# An antibody at the helix and strand of a NIPSNAP protein

Near the end of a helix in this NIPSNAP protein from Pseudomonadota sits a glutamine that both chains of the starting antibody Fv reach. Its amide can donate and accept hydrogen bonds, while its carbon stem offers a surface for packing. All structures and effects here come from structure prediction, with no binding measured.

Target: MSNSLWIHYARPRPHWYRLSETERREKQARWDQLAKQAIQAGAARIGVYHIRGQHDFQTVELWHFPDAEAAFAHWANLTAAAYNEWFAFSNNIGLPLENSAYEHAGS

Starting antibody: VH: EVKLDETGGGLVQPGRPMKLSCVASGFTYLIPGYNWVRQSPEKGLEWVAQILKDGPKYETYYSDSVKGRFTISRDDSKSSVYLQMNNLRVEDMGIYYCTGLEGSIYYWGQGTSVTVSS VL: DVVMTQTPLSLPVSLGDQASISCRSSQSNSPNIIGEILRWYLQKPGQSPKVLIYKVSNPFSGVPDRFSGSGSGTDFTLKISRVEAEDLGVYFCSQTSLVSWTFGGGTKLEIK

In silico complex, binder last:
């Protein structure tokens, strides 16, 4: 059993800003519910931060998941809720160095 | 080894307050959630309250039977969770367990006994 | 609110018997892609509950392979292929949601 680091970089796509405030709140509420479900299942969101030092993304979230499968499941949940339509993102999954031989493909 | 140690139980008269404490140790990472769960012969296991941490924010949830009377709180610098119980009723009597979440597992303490009697 | 109904409430067995415990949820769990939240616990006399199975069918570390969990939707089952003396006690199922944690009433596994 290993604990996996999940690093989630994000930037809103330009068409995000064309939505009404009500539409943005509704979409964000759905993704927030998914985050809370992940936390209740054993994930830990350490924090959300504005990023400095690179240009591709605006924010970063740092999470621990029980394992890489749980991190991939959360990623899939966000995609199923159309997160990728509105946000450009990149994810890294960190494994403990002792388990690096078990690393599998990330995205 | 993960451990949770509850304290603060005892005998209390109906209508009076009591505060329970729980100290967590042996957890490797941030504990995203704590719960209080109570057990009585009549009702079995009964969830009481939950506190979740999401970044710097905390969210609390309560069973309907305790809303407005009980308050859950946590102090992460002391690895501790608390349950303030006000206006205790006889039906609140039981063994109170603290639980902490790590790795999809809720770990349980040994429990502290709360007796509500006139 | 979710109600978890366990059957039977008492299950007398002889050592070596197979045992089966049922848990039914009053609400169908829509698939939670992060994983199902159904867990099984064993509480031995004088002890707190300890996890046996999480995510419906995953045994916790150190749980013997004679324990297995199955089910989906509203119906879940815990099986013990050959009961040993250390398996005696009260078994609980539980289900978590954003606003609650619900337990079954318990099944006492005891010697005939």
């Amino acid at each position: 059993m290993s604990n996996s680091l999940w690093i989630h970089y994000a930037r809103p796509r330009p068409h995000w800003y064309r939505l009404s405030e009500t539409e943005r709140r509704e979409k964000q509420a759905r993704w927030d519910q998914l985050a809370k479900q992940a936390i209740q299942a054993g994930a830990a969101r350490i924090g959300v931060y504005h990023i400095r030092g690179q240009h591709d993304f605006q924010t970063v979230e740092l999470w621990h998941f029980p394992d890489a499968e749980a991190a991939f499941a959360h990623w899939a949940n966000l995609t199923a809720a159309a997160y990728n339509e509105w946000f450009a993102f990149s994810n890294n999954i960190g494994l403990p160095l002792e388990n690096s031989a078990y690393e599998h493909a990330g995205s | 080894e993960v451990k949770l140690d509850e304290t603060g139980g005892g005998l209390v008269q109906p209508g009076r307050p009591m505060k329970l404490s729980c100290v967590a140790s042996g957890f490797t990472y941030l504990i995203p959630g704590y719960n209080w769960v109570r057990q009585s012969p009549e009702k079995g296991l009964e969830w009481v309250a939950q506190i979740l941490k999401d970044g710097p924010k905390y969210e609390t949830y309560y069973s309907d039977s305790v809303k407005g009377r009980f308050t859950i709180s946590r102090d992460d610098s002391k690895s501790s969770v608390y349950l303030q119980m006000n206006n205790l009723r006889v039906e609140d009597m039981g063994i109170y367990y603290c639980t902490g979440l790590e790795g999809s597992i809720y770990y349980w303490g040994q429990g502290t006994s709360v007796t509500v009697s006139s | 609110d979710v109600v978890m109904t366990q059957t039977p409430l008492s299950l007398p067995v002889s050592l070596g018997d197979q045992a089966s415990i049922s848990c039914r949820s009053s609400q169908s769990n829509s698939p939670n892609i992060i994983g199902e939240i159904l867990r099984w616990y064993l509480q031995k006399p004088g002890q707190s509950p300890k996890v046996l199975i999480y995510k419906v069918s995953n045994p916790f570390s150190g749980v013997p392979d004679r324990f297995s969990g199955s089910g989906s939707g509203t119906d879940f089952t815990l099986k013990i292929s050959r009961v040993e003396a250390e398996d005696l006690g009260v078994y609980f199922c539980s289900q978590t949601s954003l606003v609650s944690w619900t337990f079954g009433g318990g099944t006492k596994l005891e010697i005939k």

Numbering runs sequentially along each chain. That glutamine is the target's Gln40, and its helix leads into a strand carrying Ala44, Arg45 and Ile46.

## The heavy chain at the helix and strand

Q: Heavy-chain Leu52 and Tyr58 have no stable target contacts. What do Leu52→Tyr and Tyr58→Gln do?

A: Predicted binding is reduced. Tyr52 meets target Ile39 and Gln58 stays unengaged, but heavy-chain Gln50 and Tyr106 lose their hydrogen bonds to target Gln40. Those losses may outweigh the new packing.

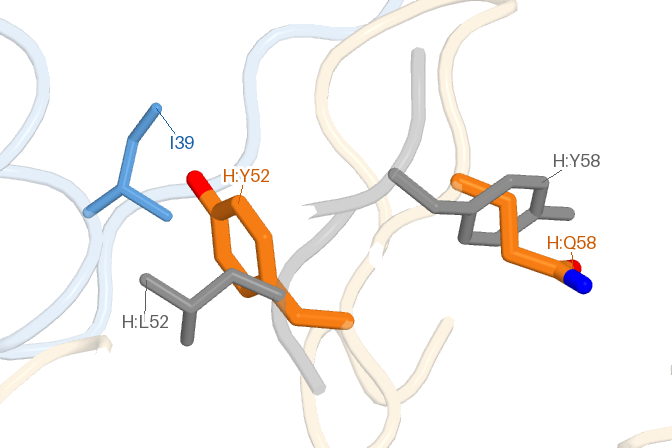
Heavy-chain Leu52→Tyr and Tyr58→Gln near target Ile39, with old side chains gray, new ones orange and target residues blue. The close-ups each come from a single predicted structure, whose polar contacts are dashed; some don't hold up in repeat predictions, and the text doesn't count them.

Q: Heavy-chain Gly33 also lacks a lasting contact. How does Gly33→Ile fare?

A: The calculation favors it, and it becomes the best design so far. Ile33 rests against target Ile39 and Gln40, probably filling space that glycine leaves empty. The gain comes despite losing the hydrogen bond from heavy-chain Tyr106.

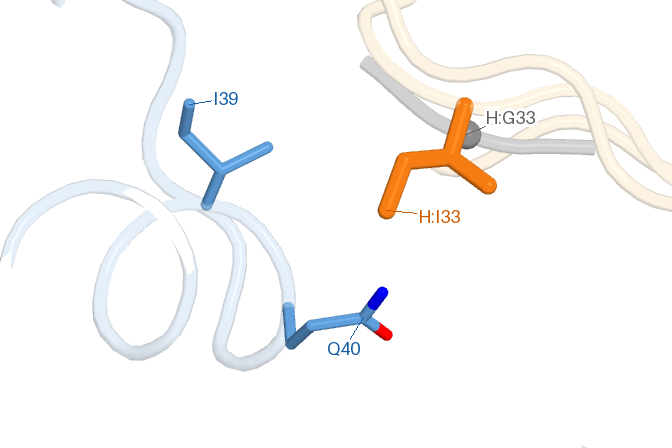
Heavy-chain Gly33→Ile beside target Ile39 and Gln40.

Q: Heavy-chain Gly55 forms a backbone-to-backbone hydrogen bond with target Arg45. What about Gly55→Ile?

A: This is predicted to be highly damaging. Ile55 touches target Ile46, but the backbone bond disappears. Glycine's small size and flexibility likely let the loop approach the strand closely.

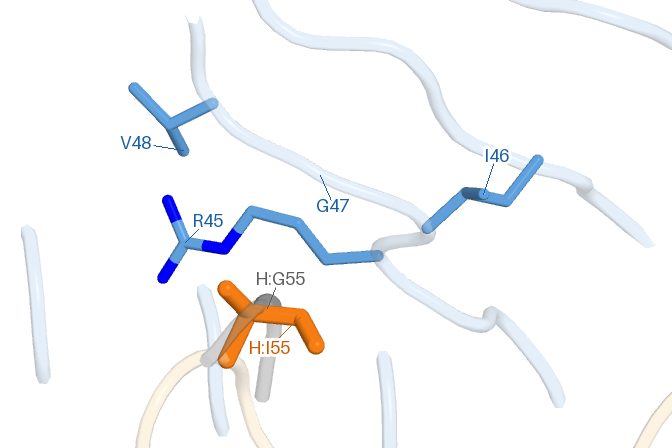
Heavy-chain Gly55→Ile beside target Arg45, Ile46, Gly47 and Val48.

## The light chain and CDR-H3

Q: Light-chain Ser97 grazes target Gln40, and Leu98 lies against Lys36 and Gln37. What follows from Ser97→Phe and Leu98→Asn?

A: Predicted binding is essentially unchanged, and the pair is not kept. Neither new residue holds a contact, suggesting that the original contacts contribute little here.

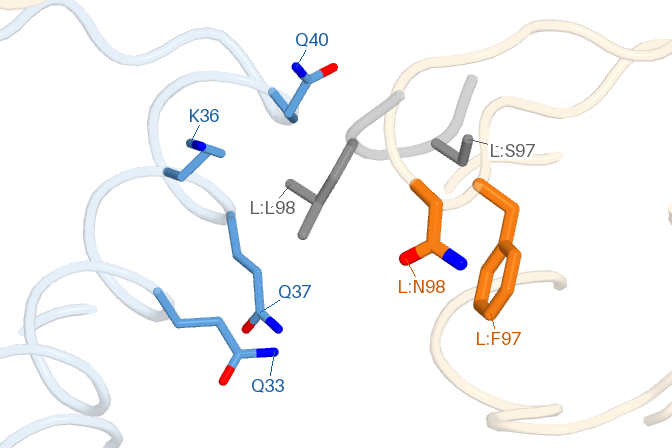
Light-chain Ser97→Phe and Leu98→Asn near target Gln33, Lys36, Gln37 and Gln40.

Q: Heavy-chain Gly103 brushes target Gly42 and Pro66, while light-chain Ile33 just reaches Gln37. How do heavy-chain Gly103→Leu and light-chain Ile33→Tyr compare?

A: The pair is expected to enhance affinity, and both are carried forward. Leu103 packs against target Met1, Asn3 and Pro66, and heavy-chain Tyr29 gains a hydrogen bond to Asn3. Light-chain Tyr33 only skims Gln37. Leucine suits the nonpolar methionine and proline, though the mutations' effects cannot be separated.

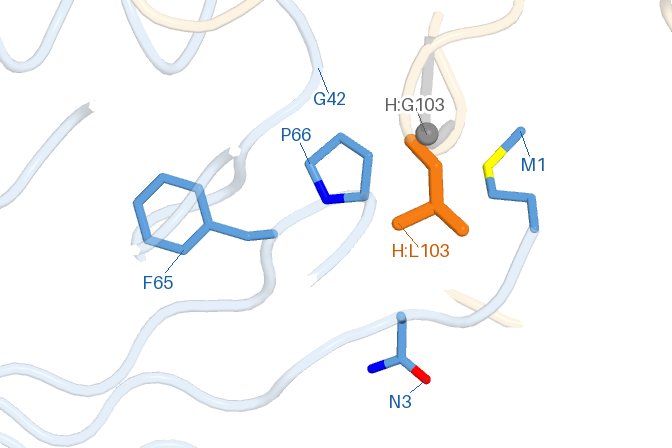
Heavy-chain Gly103→Leu among target Met1, Asn3, Gly42, Phe65 and Pro66.

Q: Light-chain Asn32 has no consistent target partner. Does Asn32→Val matter?

A: It is predicted to be tolerated, without a gain, and is not adopted. Valine finds no partner either.

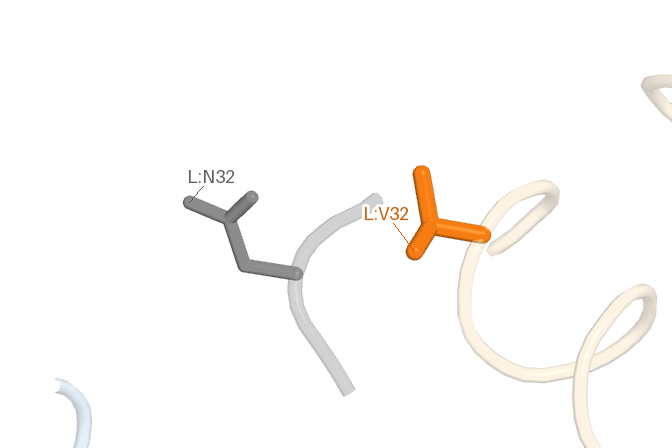
Light-chain Asn32→Val, with the old binder laid onto the new pose and no target residue close enough to draw.

Q: Light-chain Val99 is likewise unengaged. What happens with Val99→Asp?

A: The design scores about level with the best design so far, which stays. Asp99 makes no stable contact, so its charge probably has little bearing on the interface.

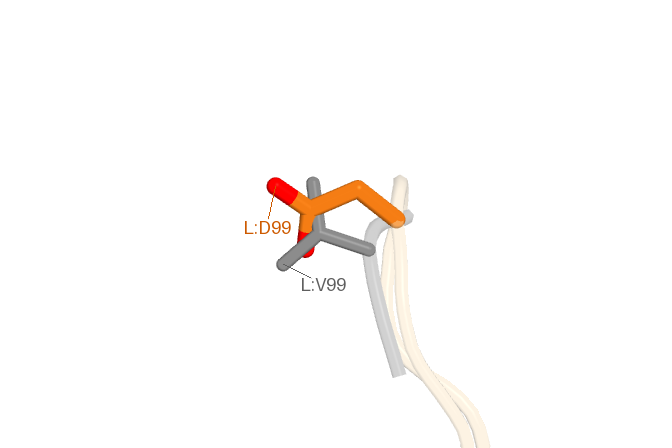
Light-chain Val99→Asp, with no target residue close enough to draw.

Q: Heavy-chain Leu103 sits against target Met1, Asn3 and Pro66, and light-chain Thr96 grazes Gln40. What about heavy-chain Leu103→Tyr with light-chain Thr96→Leu?

A: The calculation strongly disfavors them. Tyr103 keeps those neighbors and hydrogen-bonds to Asn3, while Leu96 packs against Gln40. The added contacts do not explain the drop, and either mutation could be responsible.

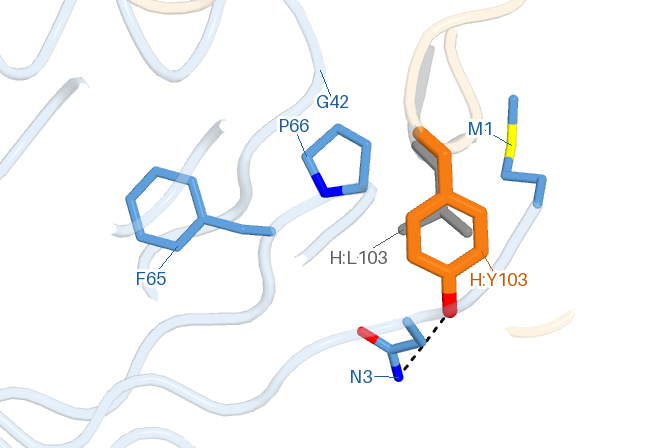
Heavy-chain Leu103→Tyr among target Met1, Asn3, Gly42, Phe65 and Pro66.

## CDR-H2 beside target Ile39 and Arg45

Q: Heavy-chain Leu52 now touches target Ile39, and Gly55 bonds to the Arg45 backbone. How do Leu52→Tyr and Gly55→Ile behave together?

A: They are expected to reduce affinity sharply. Tyr52 reaches target Lys36 as well as Ile39, but Ile55 again trades the backbone bond for contact with Ile46. Gly55→Ile alone gave a large predicted loss earlier, so it could account for this one.

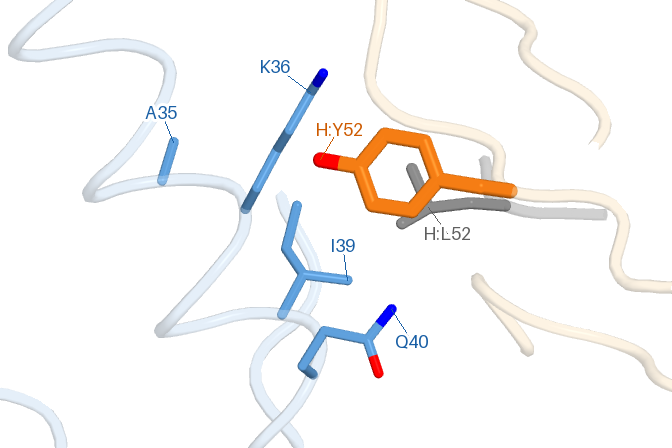
Heavy-chain Leu52→Tyr near target Ala35, Lys36, Ile39 and Gln40.

Q: What if heavy-chain Gly55→Ile, at the residue bonded to target Arg45, accompanies light-chain Pro31→Ser, at one without a stable contact?

A: The design scores far below the best design so far. Ser31 gains no partner, and Ile55 touches target Ile46 without the backbone bond, again the likely cause.

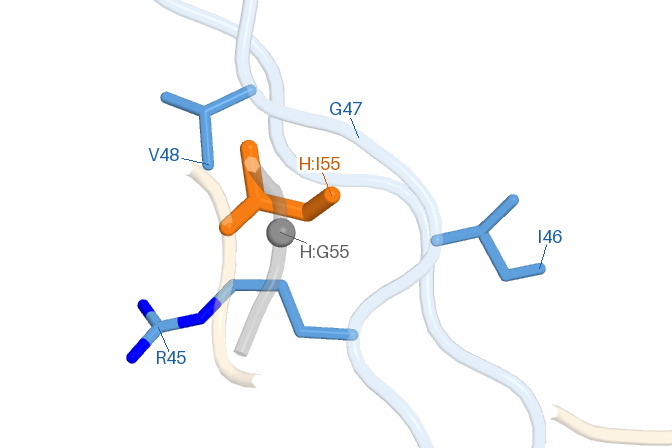
Heavy-chain Gly55→Ile beside target Arg45, Ile46, Gly47 and Val48.

Q: Heavy-chain Leu52 leans on target Ile39, and Tyr106 lightly touches Gln40. What do Leu52→Asp and Tyr106→Arg bring?

A: Predicted binding is greatly reduced. Asp52 only brushes Gln40, Arg106 holds no contact, and heavy-chain Gln50 loses its bond to Gln40. A carboxylate is a poor partner for nonpolar Ile39, although the arginine may share the blame.

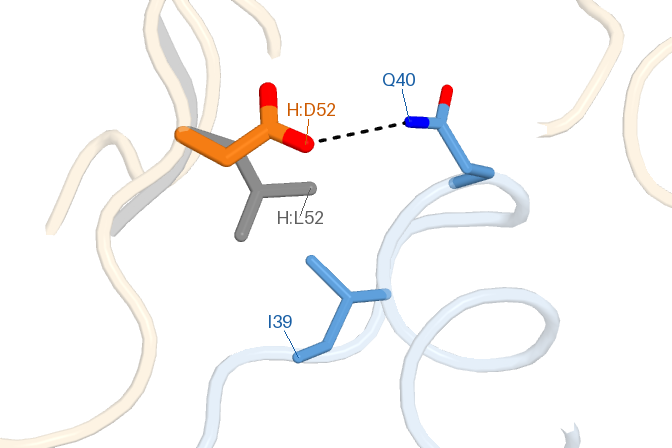
Heavy-chain Leu52→Asp near target Ile39 and Gln40.

## Around target Ala44, Gln40 and the N-terminus

Q: Heavy-chain Leu30 contacts target Ala44, while Leu103 covers Met1, Asn3 and Pro66. What is the effect of Leu30→Ser and Leu103→Gly?

A: The calculation disfavors the pair. Ser30 lets go of Ala44, Gly103 makes only glancing contacts, and heavy-chain Tyr29 loses its bond to Asn3. Reduced nonpolar packing is a plausible cause.

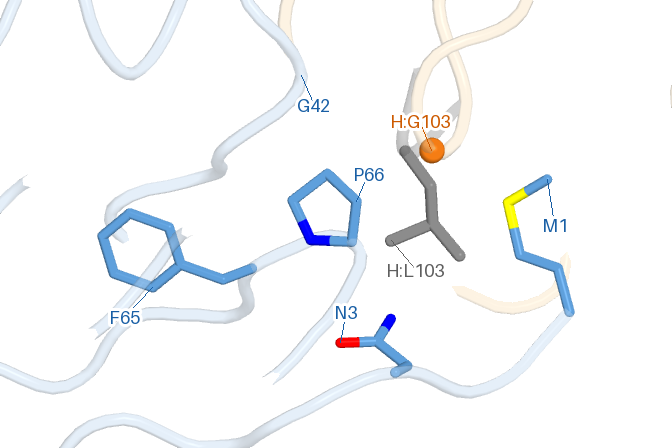
Heavy-chain Leu103→Gly among target Met1, Asn3, Gly42, Phe65 and Pro66.

Q: The backbone of light-chain Ser97 now hydrogen-bonds to target Gln40. How does Ser97→Thr do?

A: Predicted binding hardly changes, and serine stays. Thr97 only grazes Gln40, suggesting that this bond is dispensable.

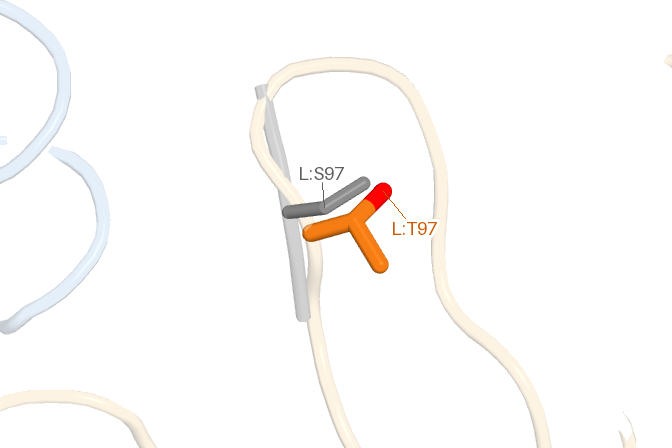
Light-chain Ser97→Thr, with no target residue close enough to draw.

Q: Heavy-chain Leu30 meets target Ala44, and Leu103 meets Met1, Asn3 and Pro66. What about Leu30→Tyr with Leu103→Phe?

A: This is expected to reduce affinity. Tyr30 adds target Ile46 and a bond to the Arg45 backbone, and Phe103 adds Phe65, while heavy-chain Pro32 loses Ile39. The rings may unsettle neighboring packing, but the contacts give no clear explanation.

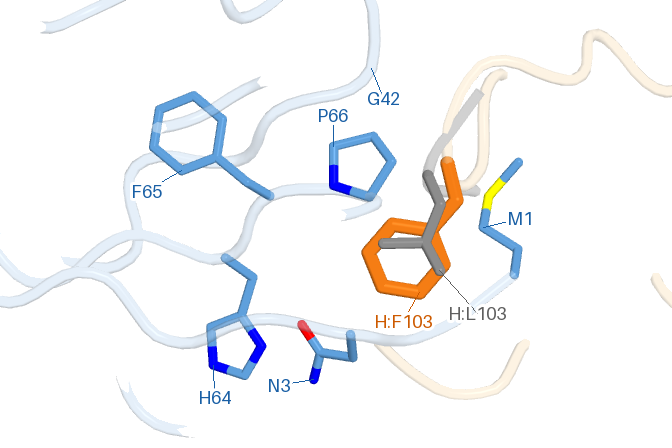
Heavy-chain Leu103→Phe among target Met1, Asn3, Gly42, His64, Phe65 and Pro66.

Q: Heavy-chain Pro32 rests on target Ile39 and Ala44, and Leu101 on Gly42. How do Pro32→Tyr and Leu101→Glu fare?

A: They are predicted to be very damaging. The antibody shifts on the target, Tyr32 retains only Ala44, and Glu101 scarcely reaches Gly42. Added bulk, added charge or both may disrupt a close fit.

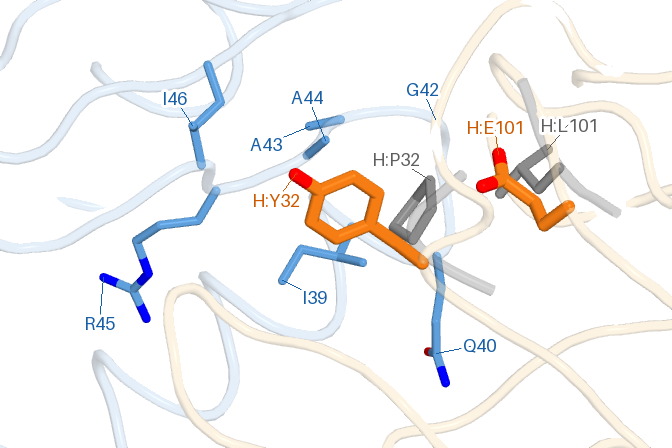
Heavy-chain Pro32→Tyr and Leu101→Glu along target Ile39, Gln40 and Gly42 through Ile46.

Q: Heavy-chain Tyr29 packs against target Asn3 and His64 and hydrogen-bonds to Asn3, while Gly55 bonds to Arg45. What do Tyr29→Met and Gly55→Pro do?

A: Predicted binding falls steeply. Met29 keeps the packing without the hydrogen bond. Pro55 touches target Ile46 but loses the Arg45 bond. Proline lacks a backbone NH and stiffens the loop, so it may obstruct the approach that glycine allows.

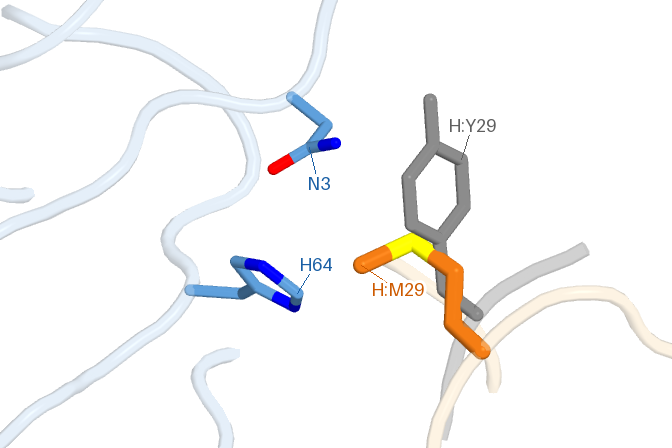
Heavy-chain Tyr29→Met beside target Asn3 and His64.

## CDR-L1 and the patch around target Pro66

Q: Heavy-chain Leu103 contacts target Met1, Asn3 and Pro66, whereas light-chain Ile34 has no stable partner. What follows from heavy-chain Leu103→Gly and light-chain Ile34→Glu?

A: The design scores below the best design so far. Gly103 gives up the packing, and Glu34 merely brushes target Gln37 and Ala41. Heavy-chain Tyr29 loses its Asn3 bond, and light-chain Lys55 its salt bridge to target Asp67. Both designs that restore Gly103 decline, which suggests leucine helps.

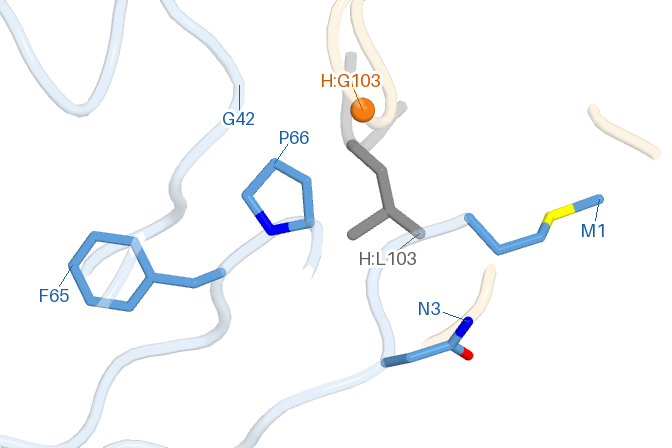
Heavy-chain Leu103→Gly among target Met1, Asn3, Gly42, Phe65 and Pro66.

Q: Light-chain Ser30 and Glu36 have no lasting target contacts. What about Ser30→Phe and Glu36→Tyr?

A: The pair is predicted to be advantageous and is kept. Phe30 lies against target Gln37 and Gln40. Tyr36 packs against Ala41, Pro66, Asp67 and Ala70, hydrogen-bonding to Asp67 and the Ala70 backbone. Light-chain Tyr33 also gains target Ala38 and Ala41, and light-chain Asn32 bonds to Asn77. The rings probably cover surface left open by small alanines, and removing a negative charge near Asp67 may help, but neither mutation is tested alone.

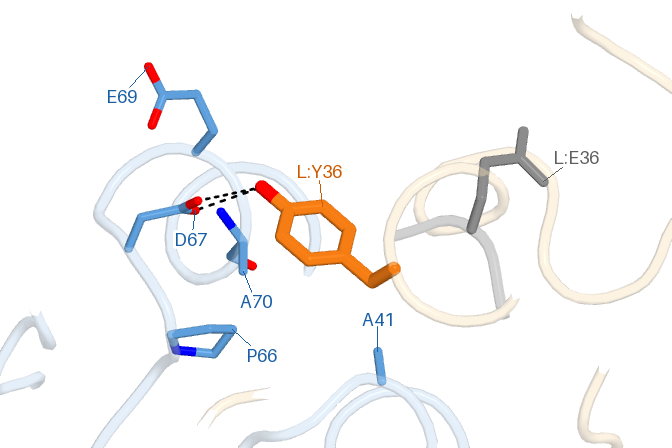
Light-chain Glu36→Tyr beside target Ala41, Pro66, Asp67, Glu69 and Ala70.

## The whole interface

This last design is the best overall and scores far above the start, with a confidently predicted interface. It carries heavy-chain Gly33→Ile and Gly103→Leu, plus light-chain Ser30→Phe, Ile33→Tyr and Glu36→Tyr.

Final antibody: VH: EVKLDETGGGLVQPGRPMKLSCVASGFTYLIPIYNWVRQSPEKGLEWVAQILKDGPKYETYYSDSVKGRFTISRDDSKSSVYLQMNNLRVEDMGIYYCTGLELSIYYWGQGTSVTVSS VL: DVVMTQTPLSLPVSLGDQASISCRSSQSNFPNYIGYILRWYLQKPGQSPKVLIYKVSNPFSGVPDRFSGSGSGTDFTLKISRVEAEDLGVYFCSQTSLVSWTFGGGTKLEIK

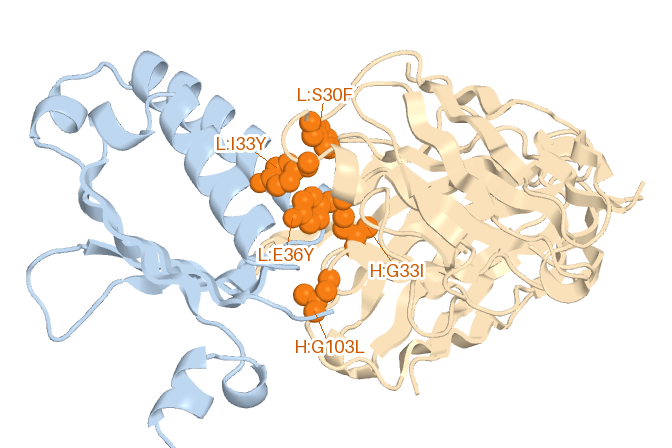
The final complex, with the target pale blue, the binder pale orange and side chains that differ from the start as orange spheres.

The predictions favor nonpolar packing around target Ile39 and Gln40, supplied by heavy-chain Pro32, Ile33 and Leu52, with heavy-chain Gln50 hydrogen-bonding to Gln40. At the strand they favor heavy-chain Gly55, whose backbone pairs with target Arg45. The modelled interface also retains salt bridges from heavy-chain Asp54 and Glu59 to target Arg45 and Lys36, though neither is tested by mutation.

At target Met1, Asn3 and Pro66, the favored designs use leucine at heavy-chain 103, with heavy-chain Tyr29 bonded to Asn3. Across the target's two helices, they use aromatic rings at light-chain 30, 33 and 36. Light-chain 32, 97, 98 and 99 appear tolerant of the substitutions tried.

The clearest thing to avoid is replacing heavy-chain Gly55. With less certainty, since the mutations come in pairs, the predictions also argue against glycine or aromatics at heavy-chain 103, bulky rings at heavy-chain 30, 32 or 52, and acidic side chains at heavy-chain 52 or 101.